# Side-chain changes in a minibinder for a bacterial PIN domain-containing protein

A phenylalanine on a helix, with lysine and arginine side chains nearby, was the most distinctive residue of the site examined here. The target was a bacterial PIN domain-containing protein, and the binder was a helical miniprotein of 77 residues. All structures and effects on binding were computed, and none was measured.

Target sequence: MKGLLVDSNVILDIFLDDPNWADWSESALANYSDHTTLYINTIIYTEVSVGFKKIEELESALHKGGFQMLEIPKEALFLAGKAYFKYKRGKGIKKSPLPDFYIGAQAAVLDLDLITRDEGRYRTYFPTVRMICPE

Starting binder sequence: LLELFIKDQSKTDDPGDKALLKKFKRYASQVKKIFAENGGEITFAELLKKVKENNPDDDEDDVEDFSHMIFIMMLAN

Modelled complex:
């Protein structure tokens, strides 16, 4: 069964009713949710959590959306570390990309598709990950 | 997992790679020491505070990123 890892920006589009992107994010998830498990990890959970004052509201929203928590395996942690070292050896962007490396590595190691509005964050270090993104 | 990662990264002759690994190992030693001193019952937030205190002139993003990677790798089974 092929699963879909759902980046936090897609979830936040929906939860915060983004005037530009909520329709795209909802439609993209709807296309897959009938036959594909929608996964998040603890990194994505944390990033989404900033939009909620109470954990009960967050948990309810995630449950209603059908999102399942998936552990980041050791192999993905290892791969994220290697991507981070490559970043530090190069001329990296000032903002740390480490959260993105965990997400990209999980998708790569577990052969998950990744849905995101910002495919550029993942393309350089995880070129084999199949991404679902806007035009 | 931490020790396997360090071993893998040590397979290089490039001086820049070696310097980066040396920096990572310095943080790893500090994190291990702090974790042991607290009986393995320290939160990441408390751990990070102590690592920042030990490295006040270091870039805060680096301290946080390295501390987090080490912490997660130490606790992975």
């Amino acid at each position: 069964m092929k699963g879909l890892l759902v980046d936090s920006n897609v979830i936040l589009d929906i939860f915060l009713d983004d005037p530009n992107w909520a329709d795209w994010s909802e439609s993209a998830l709807a296309n897959y949710s009938d036959h594909t498990t929608l996964y998040i990890n603890t990194i994505i959970y944390t990033e989404v959590s900033v939009g909620f004052k109470k954990i009960e509201e967050l948990e309810s929203a995630l449950h209603k959306g059908g999102f399942q928590m998936l552990e980041i395996p050791k192999e993905a942690l290892f791969l994220a570390g290697k991507a981070y070292f490559k970043y530090k050896r190069g001329k990296g962007i000032k903002k740390s990309p480490l959260p993105d490396f965990y997400i990209g590595a999980q998708a790569a190691v577990l052969d998950l598709d990744l849905i995101t509005r910002d495919e550029g964050r993942y393309r350089t270090y995880f070129p084999t990950v199949r991404m679902i993104c806007p035009e | 997992l931490l020790e396997l990662f360090i071993k893998d990264q040590s397979k290089t002759d490039d001086p820049g790679d070696k310097a980066l690994l040396k920096k990572f190992k310095r943080y790893a030693s500090q994190v291990k020491k702090i974790f042991a001193e607290n009986g393995g019952e320290i939160t990441f937030a408390e751990l990070l505070k102590k690592v920042k205190e030990n490295n006040p002139d270091d870039d805060e993003d680096d301290v946080e990123d390295f501390s987090h990677m080490i912490f997660i790798m130490m606790l992975a089974n």

In the starting model, that phenylalanine, target F85, was surrounded by binder F5, Q9, L20, F24 and M69. Binder helix 1 lay against target F78, G81 and K82, while helix 4 ran past target L77, Y84, L98 and Y102. Binder aspartates formed salt bridges with target K82, K88 and R89. Each mutant was made from the best design so far and compared with it, and every change refers to a binder position.

## G16D/L20F/H68L

Predicted affinity was far lower for G16D/L20F/H68L than for the starting design, which was retained. In helix 2, G16 had only grazed target R89, and L20 had rested on target F85, K88 and R89. In helix 4, H68 had hydrogen-bonded to target Y102. The mutant could not be placed reliably on the target, so its contacts were unknown and no single change could be blamed.

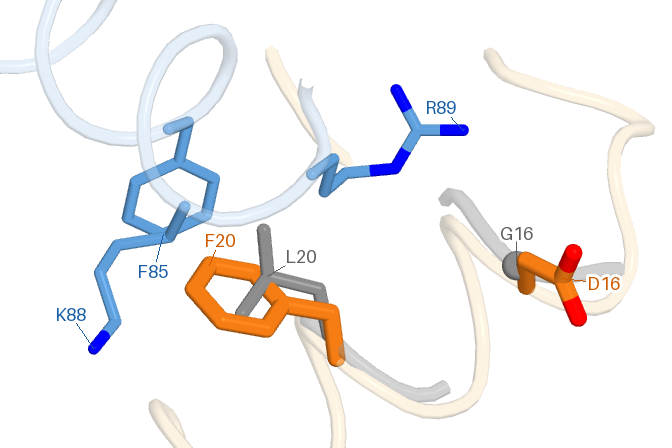
L20F and G16D are shown near target F85, K88 and R89, with old side chains in gray, new ones in orange and target residues in blue. Here and below, any dashes link polar atoms that lie close in one sampled model; the discussion ignores those that don't recur across predictions.

## D17W/D62Y/H68W

D17W/D62Y/H68W scored far below the starting design and was discarded. D17 in helix 2 and D62 in helix 4 had formed salt bridges with target R89 and K88, respectively, and H68 had lain against target Y102. Lost charge pairing or crowding by the large aromatic rings may have contributed, but the binding geometry was too uncertain to tell.

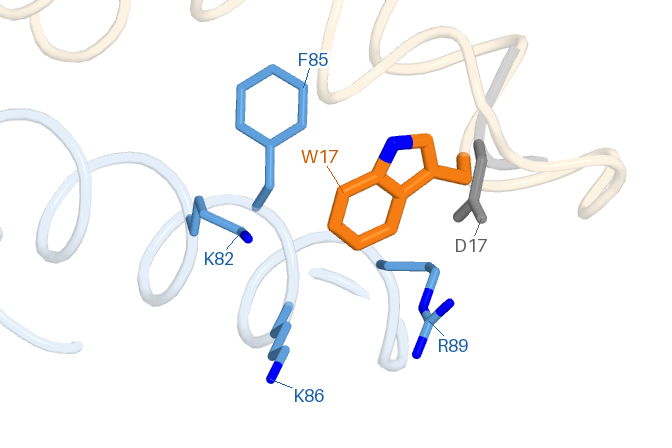
D17W is shown with target K82, F85, K86 and R89.

## H68Q

With H68Q alone, predicted affinity was higher, and this mutant became the best design so far. The histidine had packed against target Y102 and hydrogen-bonded to it. Glutamine leaned on target L98 instead, and binder I72, one helical turn away, came into contact with target Y102. A flexible amide may have let helix 4 settle more comfortably than the rigid ring had.

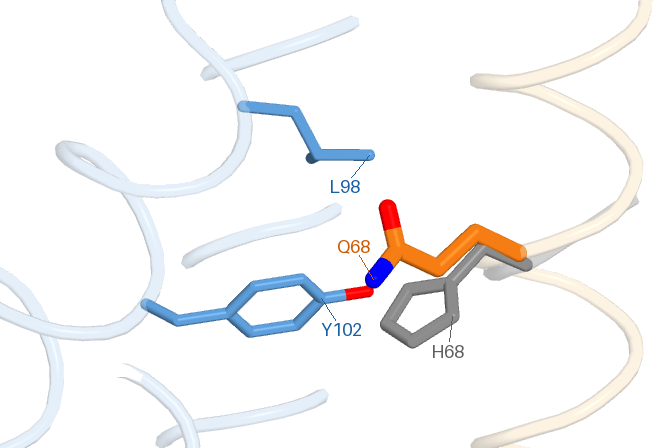
H68Q is shown beside target L98 and Y102.

## Q9M

The Q9M mutant scored below the H68Q design and was not kept. In helix 1, Q9 had packed against target F85. Methionine preserved that contact and reached target K82, while binder L21 also closed on target F85. These added contacts did not explain the decline, although a polar amide may be better suited to a position so near the target's lysine.

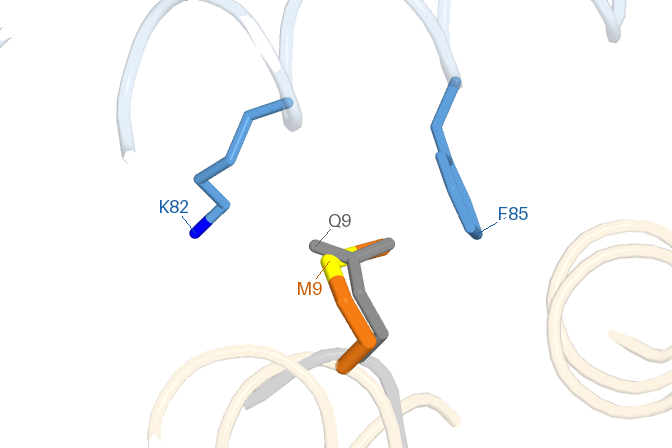
Q9M is shown next to target K82 and F85.

## D8S/L21A/F66Y

Combining D8S, L21A and F66Y gave lower predicted affinity, and the H68Q design remained in place. Serine at position 8 still touched target F78, but offered target K82 a hydrogen bond in place of a salt bridge. Position 21 stayed at the fringe of target F85, and Y66 lay against target Y84 as F66 had. Binder M69 lost contact with target F85. Weaker charge pairing and looser packing were both plausible causes, and the changes could not be separated.

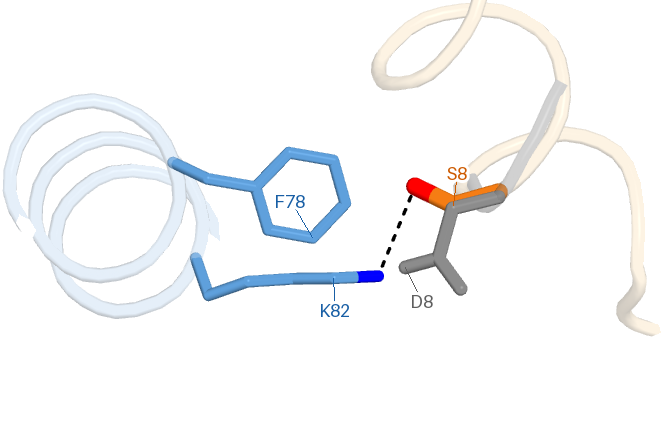
D8S is shown with target F78 and K82.

## L20A

L20A scored far below the best design so far and was rejected. The leucine had spanned target F85, K88 and R89, whereas alanine reached only F85. Binder Q9 gained a hydrogen bond to target K82 and binder F66 met target F85, without making up the loss. Lysine and arginine have long nonpolar stems beneath their charged tips, and the result suggested that covering these stems mattered.

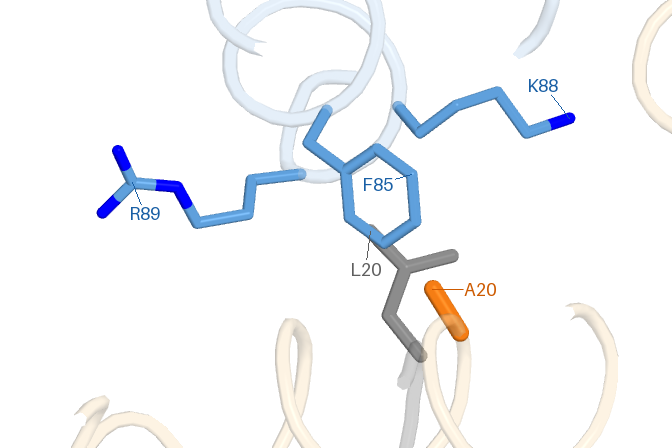
L20A is shown facing target F85, K88 and R89.

## F5L

Predicted affinity was much lower after F5L, which was also set aside. In helix 1, F5 had extended across target F78, G81, K82 and F85. Leucine kept the other contacts but fell short of target F85, and binder Q68 came away from target L98. Binder D8 and D17 added packing on target K82 and R89, respectively. Because glycine leaves room on a helix surface, a broad ring was probably needed to fill the space over target G81 and link the flanking phenylalanines.

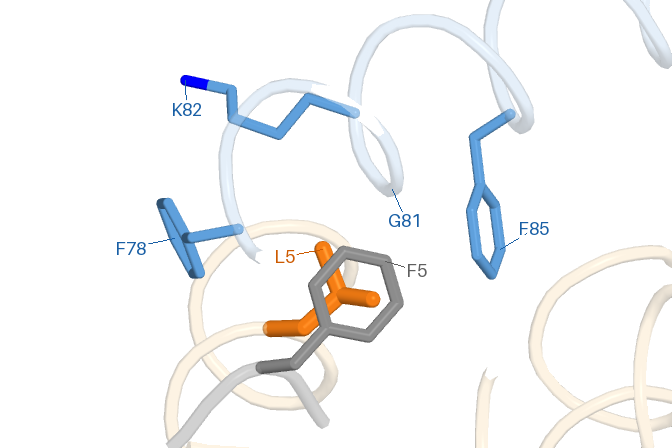
F5L is shown against target F78, G81, K82 and F85.

## Q9Y

For Q9Y, predicted affinity was lower than for the H68Q design, so glutamine was retained. Tyrosine packed on target F85 just as glutamine had, and the contacts offered no clear reason for the difference. Together with Q9M, this suggested that a more hydrophobic side chain brought no advantage here, even with an aromatic partner available.

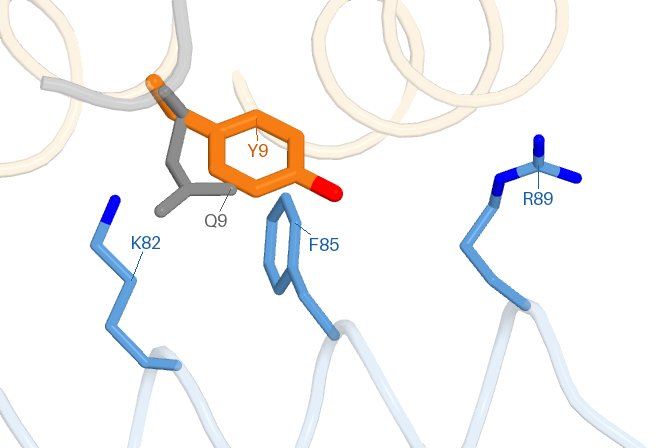
Q9Y is shown near target K82, F85 and R89.

## Q68N

Q68N scored about level with the best design so far, and Q68 was kept. Asparagine, shorter by one methylene group, maintained the contact with target L98 and formed a hydrogen bond to target Y102. Either amide therefore appeared acceptable. The hydrogen bond seemed to add little, consistent with the earlier gain when H68Q removed one to the same tyrosine.

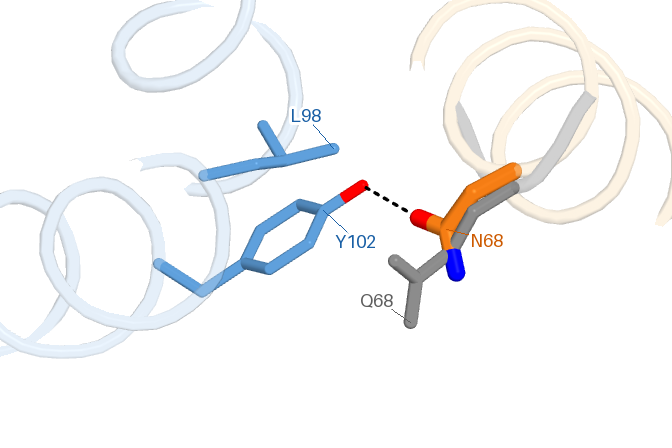
Q68N is shown beside target L98 and Y102.

## D65N

D65N gave higher predicted affinity and was carried forward with H68Q. In helix 4, the aspartate had hydrogen-bonded to target Y84 and S96 while packing on target Y84 and L98. Asparagine kept all of this except the bond to S96, so added contacts did not account for the gain. Partly burying a carboxylate without a positive partner is costly, and a neutral amide of similar shape may have eased that cost.

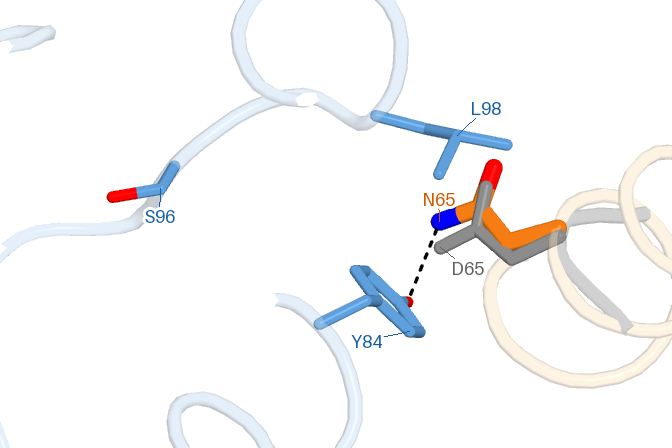
D65N is shown with target Y84, S96 and L98.

## D8E

Predicted affinity was essentially unchanged by D8E, and the D65N/H68Q design remained the best so far. Aspartate had packed on target F78 and paired with target K82. The longer glutamate retained the packing but did not form the salt bridge in this model. That pairing thus appeared dispensable, perhaps because water competes well for exposed charges.

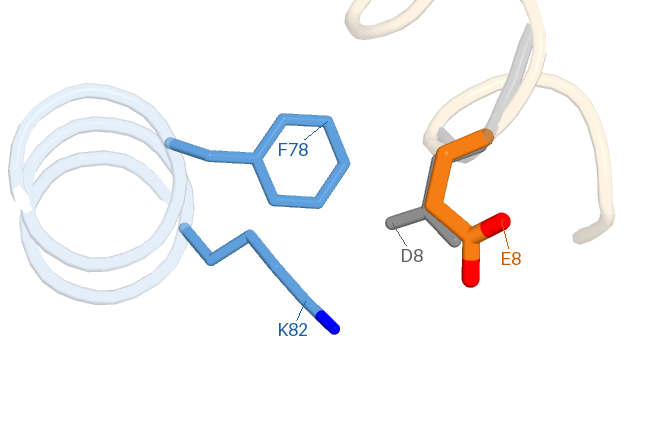
D8E is shown next to target F78 and K82.

## D14V

The D14V mutant scored below the D65N/H68Q design and was dropped. From the loop between helices 1 and 2, D14 had formed a salt bridge with target R89. Valine made no lasting contact with the target. Target R89 also lost its packing with binder L20 and gained some with binder D17. The aspartate may therefore have both balanced the arginine's charge and held its stem against the leucine.

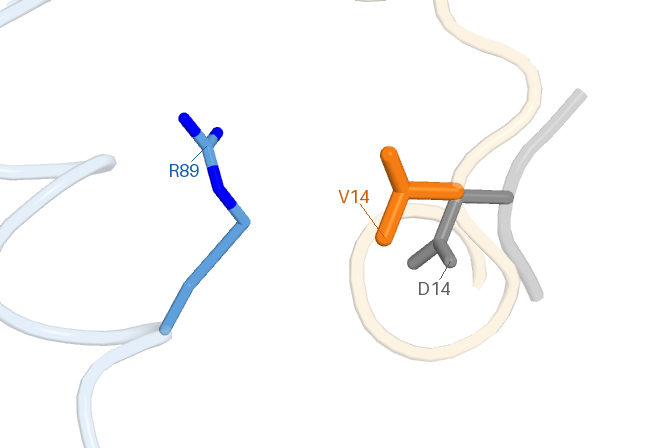
D14V is shown near target R89.

## L1M/L20K/I72L

Together, L1M, L20K and I72L left predicted affinity far lower, and none was adopted. At the binder's N terminus, L1 had lain against target L77 and F78, while I72 in helix 4 had contacted target L77 and Y102. No dependable model of the complex emerged. L20K was a reasonable suspect, since it put a positive charge where leucine had covered target K88 and R89, but its effect was not isolated.

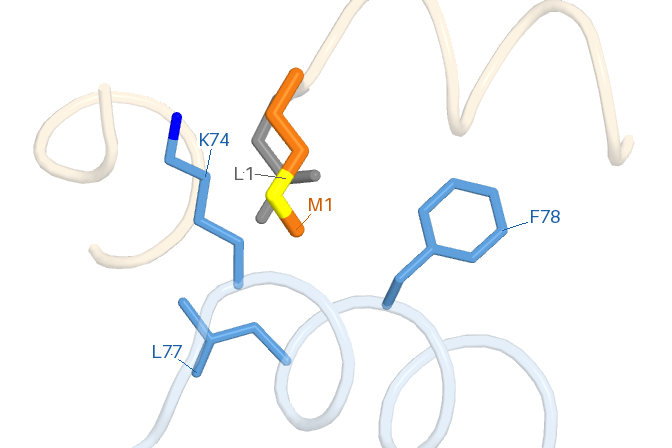
L1M is shown with target K74, L77 and F78.

## D8E/F35Y/I72M

D8E/F35Y/I72M scored above the D65N/H68Q design and replaced it as the best design so far, with all three changes carried forward. Methionine at binder position 72 kept the isoleucine's contacts with target L77 and Y102 and extended to target I43. E8 packed on target F78 and this time preserved the salt bridge with target K82. Position 35, in helix 2, had no stable target contact as either residue, and binder L21 gained packing on target F85.

Deeper nonpolar packing by the long, unbranched methionine was a plausible explanation, particularly as D8E alone had made little difference. However, neither I72M nor F35Y was tested separately.

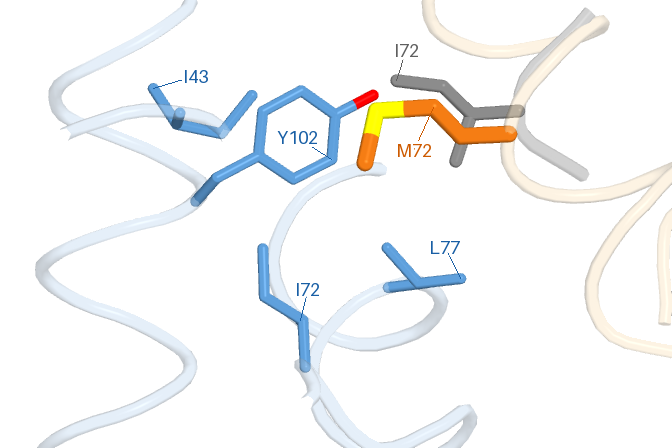
The binder change I72M is shown among target I43, I72, L77 and Y102.

## Q68L

Predicted affinity was lower with Q68L, so the glutamine stayed. Leucine packed on target L98 as glutamine had, but binder M72 lost its contact with target I43. The branched, nonpolar side chain may have shifted helix 4 enough to disturb the neighboring turn. Both amides had suited this position, so proximity to a target leucine did not in itself call for a hydrophobic partner.

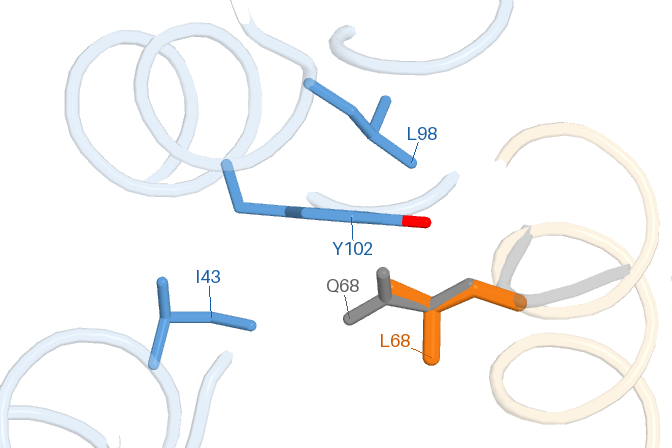
Q68L is shown with target I43, L98 and Y102.

## D17F

D17F scored much the same as the best design so far and was not taken forward. The aspartate's salt bridge with target R89 gave way to phenylalanine packing on target F85, K86 and R89. Elsewhere, binder D61 paired with target K95. The new interactions may have roughly offset the lost one. An aromatic ring was evidently tolerated here, so ring bulk at position 17 need not have caused the earlier result for D17W/D62Y/H68W.

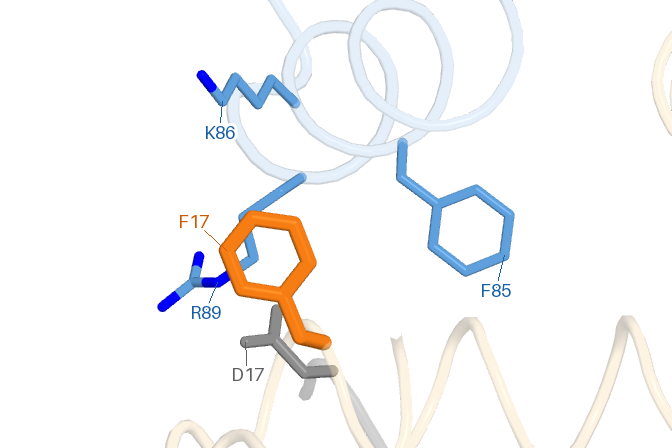
D17F is shown against target F85, K86 and R89.

## F66M

F66M had lower predicted affinity than the best design so far and was not retained. From helix 4, F66 had packed on both target Y84 and F85, whereas methionine touched only Y84. A backbone hydrogen bond from binder N77 to target K74 did not compensate. As with F5L, replacing a ring cost a contact with target F85, suggesting that a broad aromatic face fitted better.

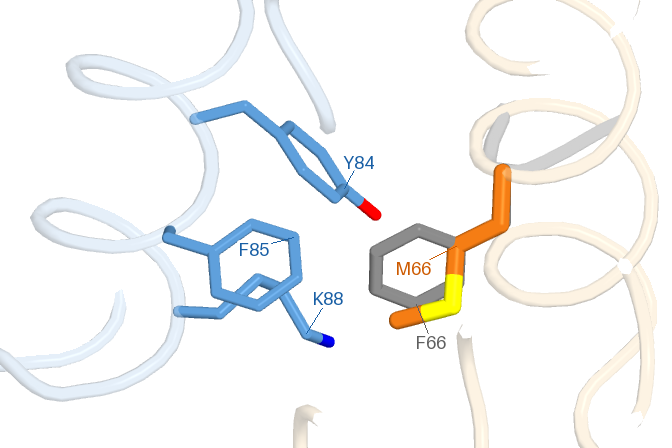
F66M is shown near target Y84, F85 and K88.

## The resulting design and the preferences of the site

The best design overall was D8E/F35Y/D65N/H68Q/I72M. It scored far above the starting design, and its interface was predicted with confidence.

Final binder sequence: LLELFIKEQSKTDDPGDKALLKKFKRYASQVKKIYAENGGEITFAELLKKVKENNPDDDEDDVENFSQMIFMMMLAN

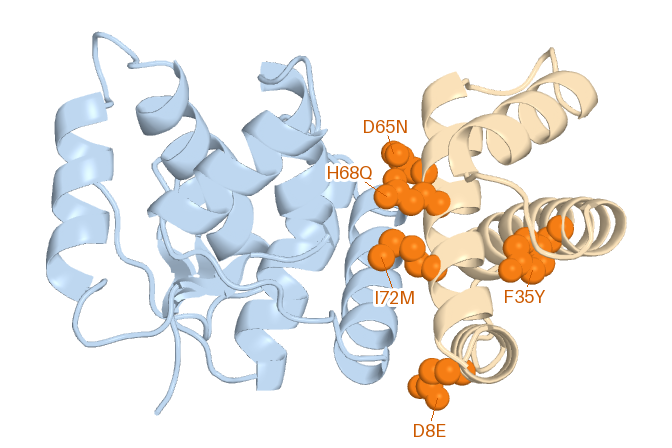
The final complex is shown with the target in pale blue, the binder in pale orange and side chains that differ from the start as orange spheres.

The predictions favored close nonpolar packing around target F85. Binder F5 and L20 carried the clearest weight, with an aromatic ring lying over target G81 and a leucine covering the stems of target K88 and R89. Phenylalanine was also preferred to methionine at binder position 66. Binder L1, F24 and M69 contributed packing in the models but were not tested individually. Methionine at binder position 72 reached toward target I43, although its benefit was seen only in combination.

Around this core, the predictions favored neutral amides at binder positions 9, 65 and 68, and an aspartate at position 14 to pair with target R89. The salt bridges from binder positions 8 and 17 appeared more negotiable. The changes to avoid, on this computed evidence, were shrinking the side chains at binder positions 5 and 20, removing the ring at 66, and putting hydrophobic residues in place of Q9, D14 or Q68.